Designing a minibinder against a cyanobacterial ADP-ribose pyrophosphatase

A lone leucine sits in an acidic loop of our target, an ADP-ribose pyrophosphatase from Cyanophyceae, just ahead of an exposed strand. An 89-residue minibinder is modelled against this site.

Target, possibly one domain of the protein: MTNTIALSKSLPIVQWEKFFDQFSGDNRGRHIAIEIIDSELGDQELIKNAPLLAMIYDRPDKGNSLAIEVGKDQMNYAHTVDSPTEISTAQNASGDIVAIWIADAAGRKTLVKLEA

Starting binder: DPDDYSLRNRFVRPFTEAQAEAALAGLKALLKDPAVFESVREKLLAFAKAGGAGGSVEIVVPKDSNAELDQFHRTFTREFKKALREERQ

This is the structural model for those sequences.
Amino acid sequence: MTNTIALSKSLPIVQWEKFFDQFSGDNRGRHIAIEIIDSELGDQELIKNAPLLAMIYDRPDKGNSLAIEVGKDQMNYAHTVDSPTEISTAQNASGDIVAIWIADAAGRKTLVKLEA
Amino acid sequence: DPDDYSLRNRFVRPFTEAQAEAALAGLKALLKDPAVFESVREKLLAFAKAGGAGGSVEIVVPKDSNAELDQFHRTFTREFKKALREERQ
């Protein structure tokens, strides 16, 4: 029996800013990994086991980007996804979000994996 | 407690030493310490020589700022894609 993902949902774009504001408040300090999936070069693991500080969506008039910030007391690193086009969440059977998947206009996919 | 960050790339196709050298030329300005540059170069060339498709290469990026790590990742990806595409011609 797998116990990783029980439900995957696409988020409507109009909900992104509010979703990530709430998600950041609820999940600050959870350890994450950031992976980029590239069809030509392969899978790229940028960071692993790093504490989430925030995920921030800037609407189009602010740059149309999603920032993923990690750090314990101050930001150590931020990865920015430019021009995201599709964002989905994955939940386990308990309803906890365990992954966020982001597609962008360049055809790259970014996976944020959340750890217990 | 900041540590060095690493970029680990699991390549889906092999690359040659010539392709690695072409990509490294584009990375040289971003790796400020010549010893760090040479360490990265040795890892990439060794992986290419071993015929390394399906495996991974881990490159340690010194943690000077988050902008340098993100800039390194973007340049690494762009230069390797360019080198892989040019070999096909």

That leucine is the target's Leu41. The binder pairs its first strand with the target's Asp43 to Glu45 and lays its third helix alongside. Nothing here is measured: the structures are computed, and every verdict on binding reflects how a prediction model scores the interface. Each candidate changes the incumbent, the best design so far.

1. What happens with lysine in place of the binder's Tyr5, threonine in place of Arg10 and phenylalanine in place of His73? Tyr5 rests on the target's Ile47, Arg10 makes a backbone hydrogen bond and a salt bridge with Asp43, and His73 lies against Ile36 and Leu46 while hydrogen bonding to Gln44. The candidate is far inferior by the score, with no reliable pose. Losing the salt bridge and histidine's polar ring could both matter, but we cannot separate the three changes.

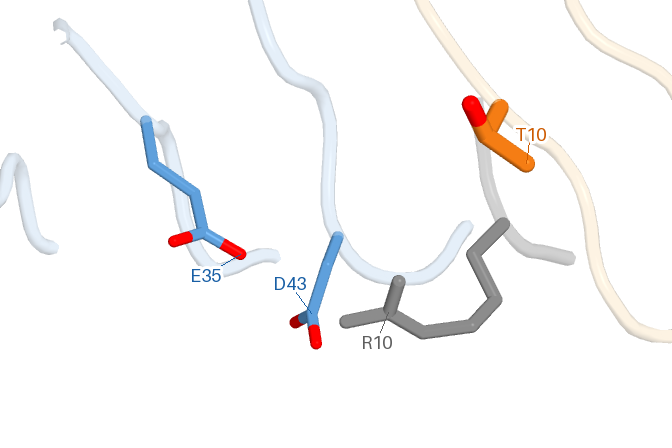
Threonine in place of Arg10, overlaid on the earlier pose near Glu35 and Asp43, with the old side chain gray, the new one orange and target residues blue. Each close-up shows one of several predicted models, with close polar atoms joined by dashes; the discussion ignores those that don't recur across predictions.

2. How does the binder fare with glutamate in place of Ser6, a strand residue that only grazes the target's Glu45 and Leu46? The score rates it inferior, and its placement is uncertain. Added negative charge may be unwelcome beside an acidic strand.

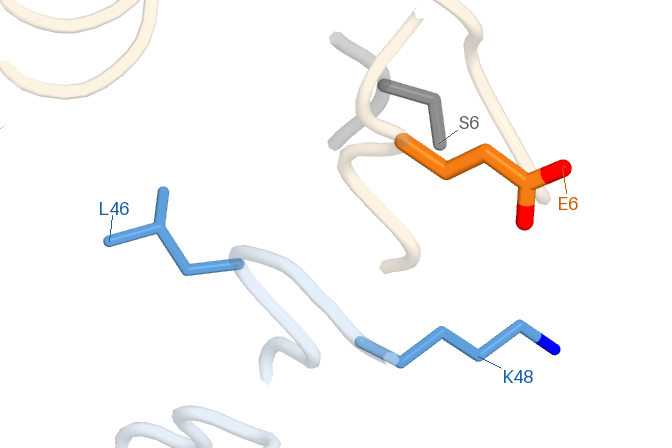
Glutamate in place of Ser6, with the target's Leu46 and Lys48.

3. What about tyrosine in place of Arg8? This binder arginine meets the target's Glu45 through a backbone hydrogen bond, packing and a salt bridge, while lying near the like-charged Lys48. The result is inferior by the score. No dependable pose emerges, so we can only suspect that a broad ring fits poorly here.

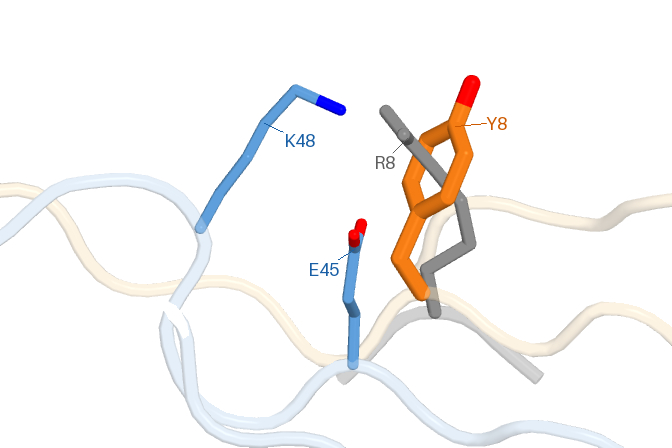
Tyrosine in place of Arg8, beside the target's Glu45 and Lys48.

4. Suppose we put serine in place of the binder's Asn9, which hydrogen bonds to the target's Gln44 and to the backbone of Leu41? This candidate proves inferior and cannot be positioned with confidence. Serine is polar too, but probably too short to reach both partners.

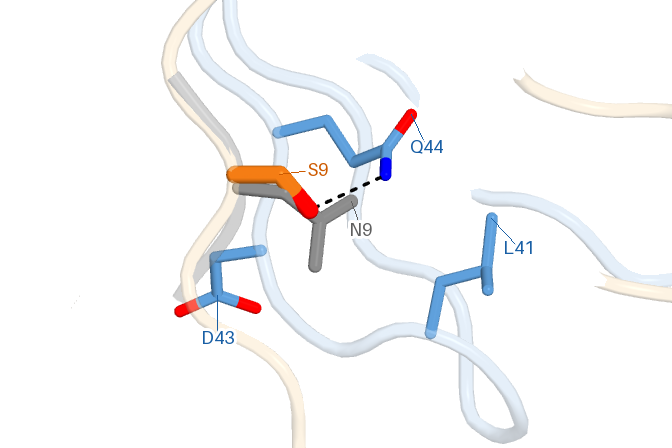
Serine in place of Asn9, with the target's Leu41, Asp43 and Gln44.

5. What follows from serine in place of Pro2, glutamate in place of Lys63 and tryptophan in place of Phe80? The binder's Pro2 has no lasting target contact, Lys63 brushes the target's Asn76, and Phe80 leans on Leu41. By the score the trio is inferior, and the docking is unresolved. A larger ring might crowd Leu41, though either companion change could be responsible.

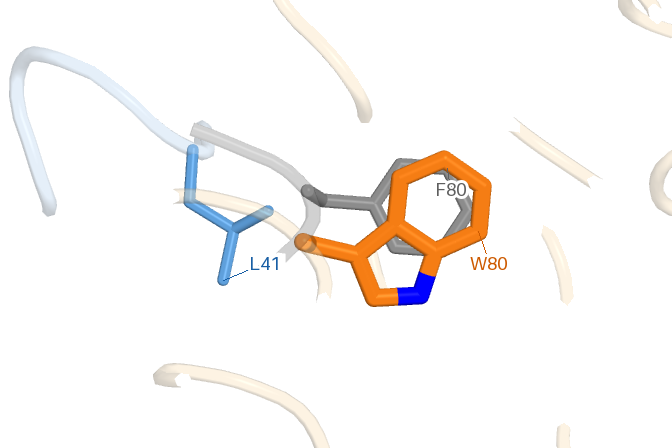
Tryptophan in place of Phe80, next to the target's Leu41.

6. What does methionine in place of Lys81 do? The binder's lysine lies along the target's Glu40 and forms salt bridges with both it and Asp38. The score puts this candidate far below the incumbent, and no trustworthy pose remains. Methionine offers a similar flexible chain without the charge, which suggests that the acidic loop needs a positive partner here.

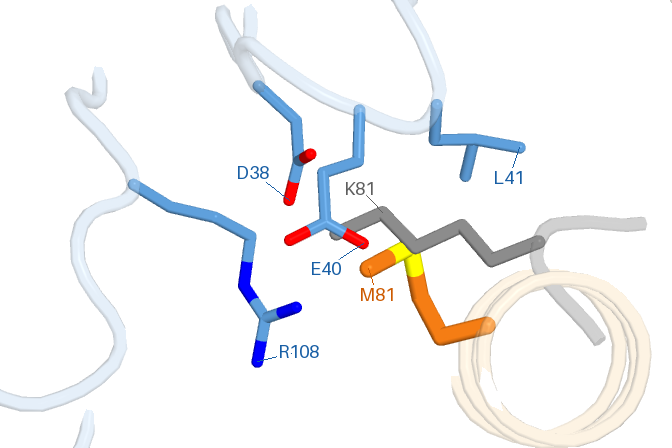
Methionine in place of Lys81, among the target's Asp38, Glu40, Leu41 and Arg108.

7. And glutamine in place of Arg13, a binder loop residue in only faint contact with the target's Glu40? The candidate is superior by the score and becomes the incumbent. Gln13 hydrogen bonds to the backbone of Glu40, and the binder's Leu7 now rests against Gln44. A shorter, neutral amide may suit the loop's backbone better than a long arginine.

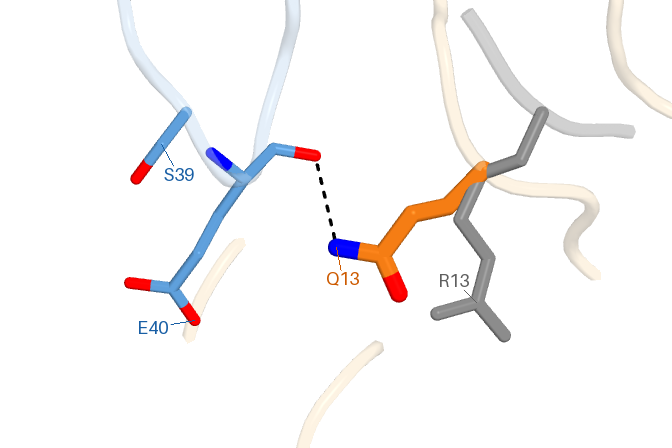
Glutamine in place of Arg13, with the target's Ser39 and Glu40.

8. With Gln13 carried forward, what comes of leucine in place of Asn9? The binder's asparagine still hydrogen bonds to the target's Leu41 backbone and Gln44, and also presses against the latter. Far inferior, says the score, and the model settles on no pose. Leucine has roughly asparagine's shape but no polar group, so the missing hydrogen bonds are the likely cause.

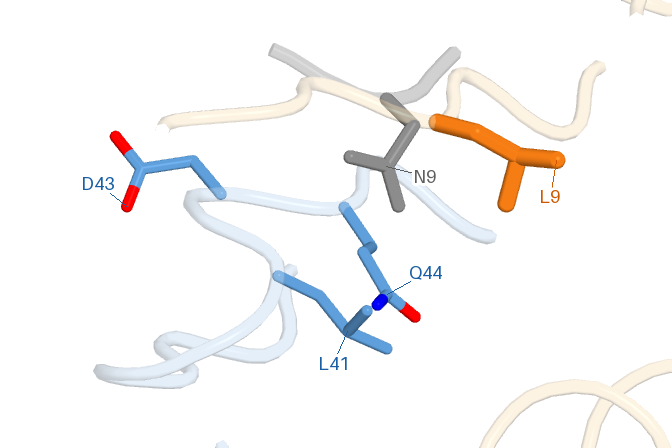
Leucine in place of Asn9, facing the target's Leu41, Asp43 and Gln44.

9. How about tyrosine in place of the same Asn9, between the target's Leu41 and Gln44? It too is far inferior, with no credible docking. Tyrosine can hydrogen bond, but its hydroxyl sits at the end of a large ring and presumably overshoots the amide's partners.

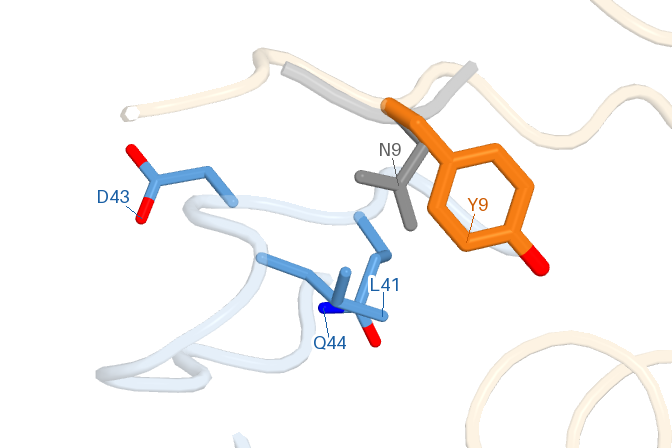
Tyrosine in place of Asn9, with the target's Leu41, Asp43 and Gln44.

10. What if leucine in place of Asn9 comes with leucine in place of Phe76? The binder's asparagine links the target's Leu41 and Gln44, while Phe76, on the third helix, just reaches Gln44. The pair scores as far inferior and yields no firm pose. The change at position 9 does this alone, so we learn little about position 76.

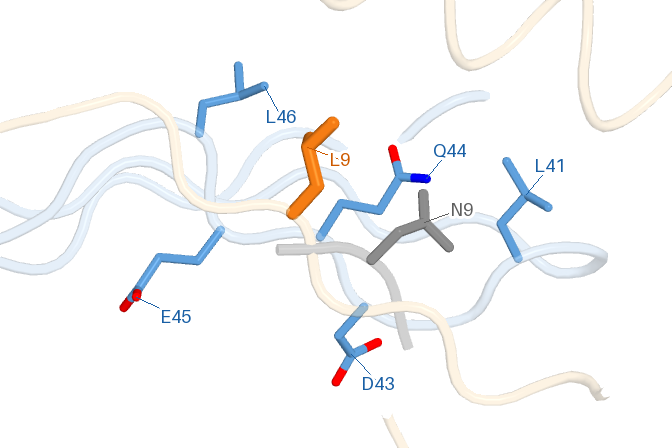
Leucine in place of Asn9, with the target's Leu41 and Asp43 through Leu46.

11. What do we get from tyrosine in place of both Leu69 and Phe80? The binder's Leu69 nestles against the target's Leu46 and Tyr77, and Phe80 against Leu41. We get a candidate far inferior by the score, its position in doubt. Extra bulk or a buried hydroxyl could disturb either hydrophobic contact, and we cannot tell which.

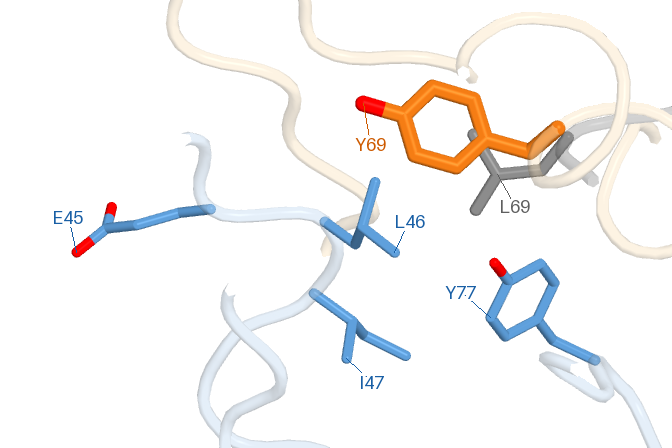
Tyrosine in place of Leu69, near the target's Glu45, Leu46, Ile47 and Tyr77.

12. Where do we land with leucine in place of Asn9, isoleucine in place of Val12 and alanine in place of Glu87? The binder's Asn9 bonds to the target's Leu41 and Gln44, Val12 covers Gly42, and Glu87 makes no consistent contact. The score is far inferior, and the pose indeterminate. Losing the amide at position 9 could explain it all, masking the other two changes.

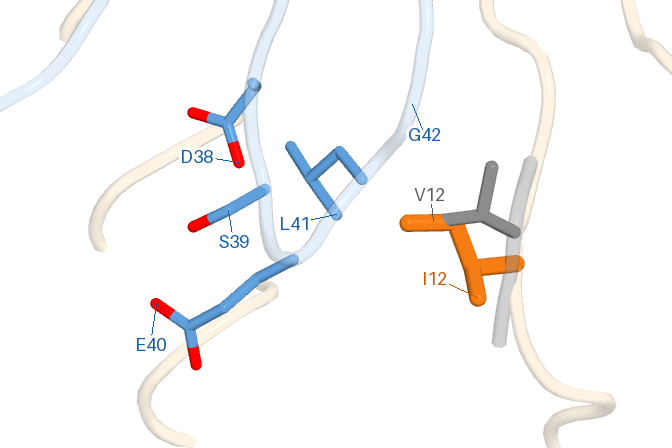
Isoleucine in place of Val12, beside the target's loop from Asp38 to Gly42.

13. What of phenylalanine in place of the binder's Gln13, which hydrogen bonds to the target's Glu40 backbone? The candidate is far inferior to the incumbent and lacks a convincing pose. Arginine and glutamine are both flexible and polar, so a rigid hydrophobic ring seems a poor match for this acidic loop.

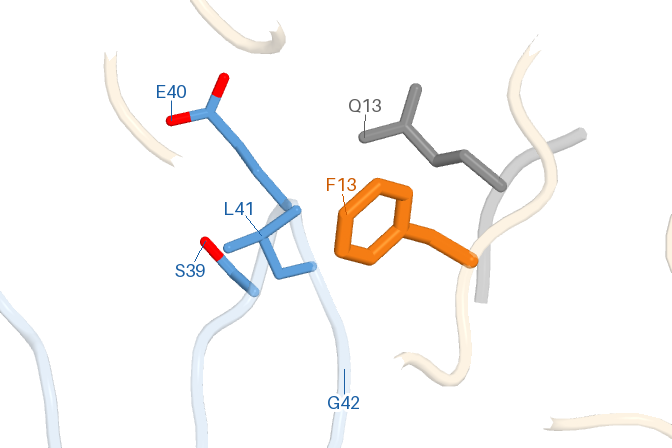
Phenylalanine in place of Gln13, overlaid on the earlier pose by the target's Ser39, Glu40, Leu41 and Gly42.

14. How does glutamine in place of Arg8 turn out? In this incumbent the binder's arginine keeps its backbone bond and packing with the target's Glu45 and remains near Lys48, but shows no salt bridge. By the score, glutamine is far inferior, and the complex is poorly defined. Removing the like charge is evidently not enough, and the contacts leave the size of the loss unexplained.

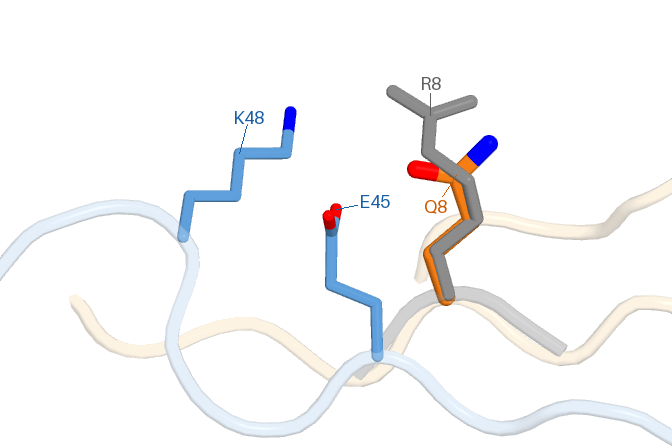
Glutamine in place of Arg8, with the target's Glu45 and Lys48.

15. And valine in place of that Arg8, paired with the target's Glu45 and close to Lys48? This one is superior by the score and takes over as incumbent. Val8 retains the backbone bond and packing with Glu45, without the repulsion. The binder's Gln13 shifts its hydrogen bond to the backbone of the target's Ser39, and Val12 slips off Gly42. Since tyrosine and glutamine also remove the charge, valine's advantage probably lies in its compact, beta-branched shape, which favors a strand.

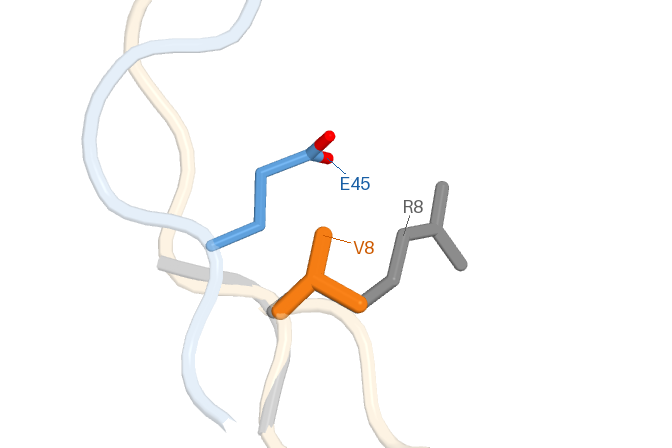
Valine in place of Arg8, against the target's Glu45.

16. What happens with glycine in place of Asn66 and glutamate in place of Asp70? The binder's Asn66 hydrogen bonds to the target's Asn76 backbone and lies against Asn76 and Tyr77, and Asp70 also touches Tyr77. The score finds the pair superior, and both are kept. Gly66 only skims its old partners and Gln13 loses its bond to Ser39, but Glu70 packs against and hydrogen bonds to the target's Tyr77 and His79. Glutamate's extra reach is a plausible reason, although neither change is tested alone.

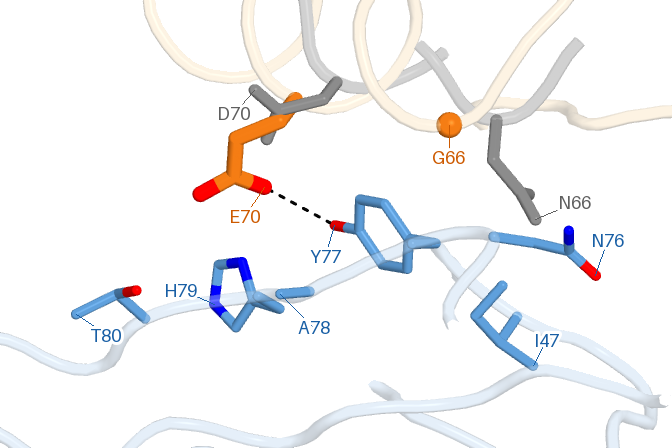
Glutamate in place of Asp70 and glycine in place of Asn66, with the target's Ile47 and Asn76 through Thr80.

17. What does isoleucine in place of Val12 do by itself, now that this binder valine is back on the target's Gly42? It is far inferior by the score. Ile12 lies against Asp43 instead, hinting that the extra carbon shifts the binder's seating and puts a hydrophobic group against an acid.

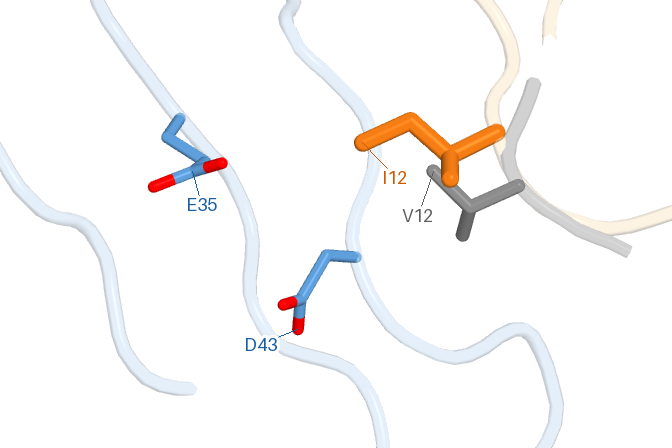
Isoleucine in place of Val12, with the old binder overlaid on the new pose near the target's Glu35 and Asp43.

18. Suppose isoleucine in place of Val12 comes with serine in place of Glu42 and valine in place of Lys63? Val12 sits on the target's Gly42, while the binder's own Glu42 and Lys63 have no regular target contact. Together they are superior by the score, giving a new incumbent. Ile12 stays on Gly42, and the other two remain clear of the target. The contacts do not explain the reversal, though one or both companions may act through the binder's fold or charge.

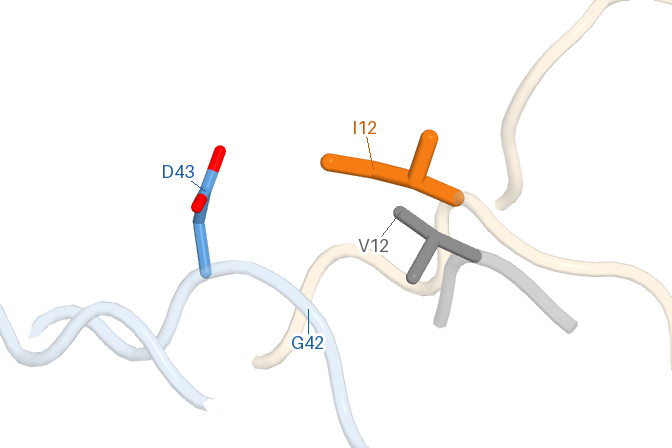
Isoleucine in place of Val12, with the target's Gly42 and Asp43.

19. In this setting, what comes of leucine in place of the binder's Asn9, still hydrogen bonded to the target's Leu41 backbone and Gln44? The score again rates it far inferior, with no secure pose. The gains elsewhere apparently cannot make up for those two bonds.

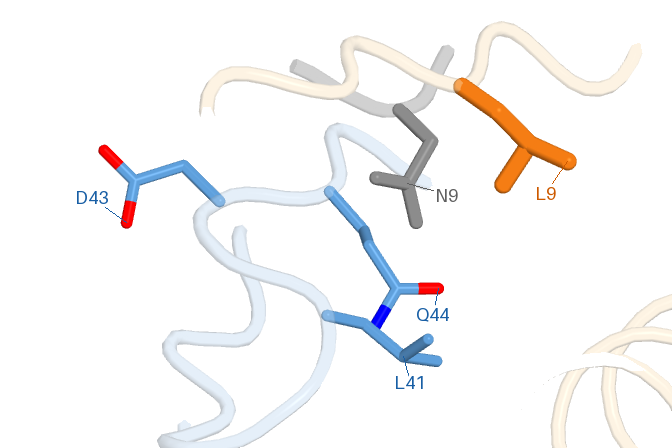
Leucine in place of Asn9, shown with the target's Leu41, Asp43 and Gln44.

The best design overall is candidate 18, far superior to the start by the score and with a confidently predicted interface. It carries Val8, Ile12, Gln13, Ser42, Val63, Gly66 and Glu70.

Final binder: DPDDYSLVNRFIQPFTEAQAEAALAGLKALLKDPAVFESVRSKLLAFAKAGGAGGSVEIVVPVDSGAELEQFHRTFTREFKKALREERQ

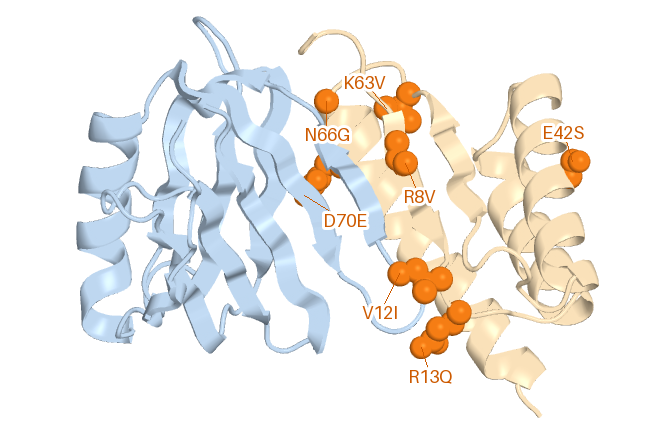
The final complex, with the target pale blue, the binder pale orange and side chains that differ from the start as orange spheres.

So what does this target want? Along its exposed strand, the predictions favor backbone pairing from binder positions 8 and 10, with a compact valine against the target's Glu45 and an arginine bridging to Asp43. Between them, Asn9 is the clearest preference, its amide reaching both the Leu41 backbone and Gln44.

At the acidic loop, the favored design surrounds the target's Leu41 with Phe11, Thr77 and Phe80, and meets Asp38 and Glu40 with positive charge from Lys81, joined at Glu40 by Arg85. Further along, the binder's Tyr5 and Leu69 cover the target's Ile47, Leu46 and Tyr77, His73 bonds to Gln44, and Glu70 reaches Tyr77, His79 and the Thr80 backbone. Several of these binder residues are never changed alone, so their roles rest on modelled contacts.

The predictions argue against serine, leucine or tyrosine at binder position 9, methionine at 81, glutamate at 6, tyrosine or glutamine at 8, and phenylalanine at 13, where glutamine does best. Larger rings at 69 and 80 are suspect but not isolated, and isoleucine at 12 is favored only alongside Ser42 and Val63.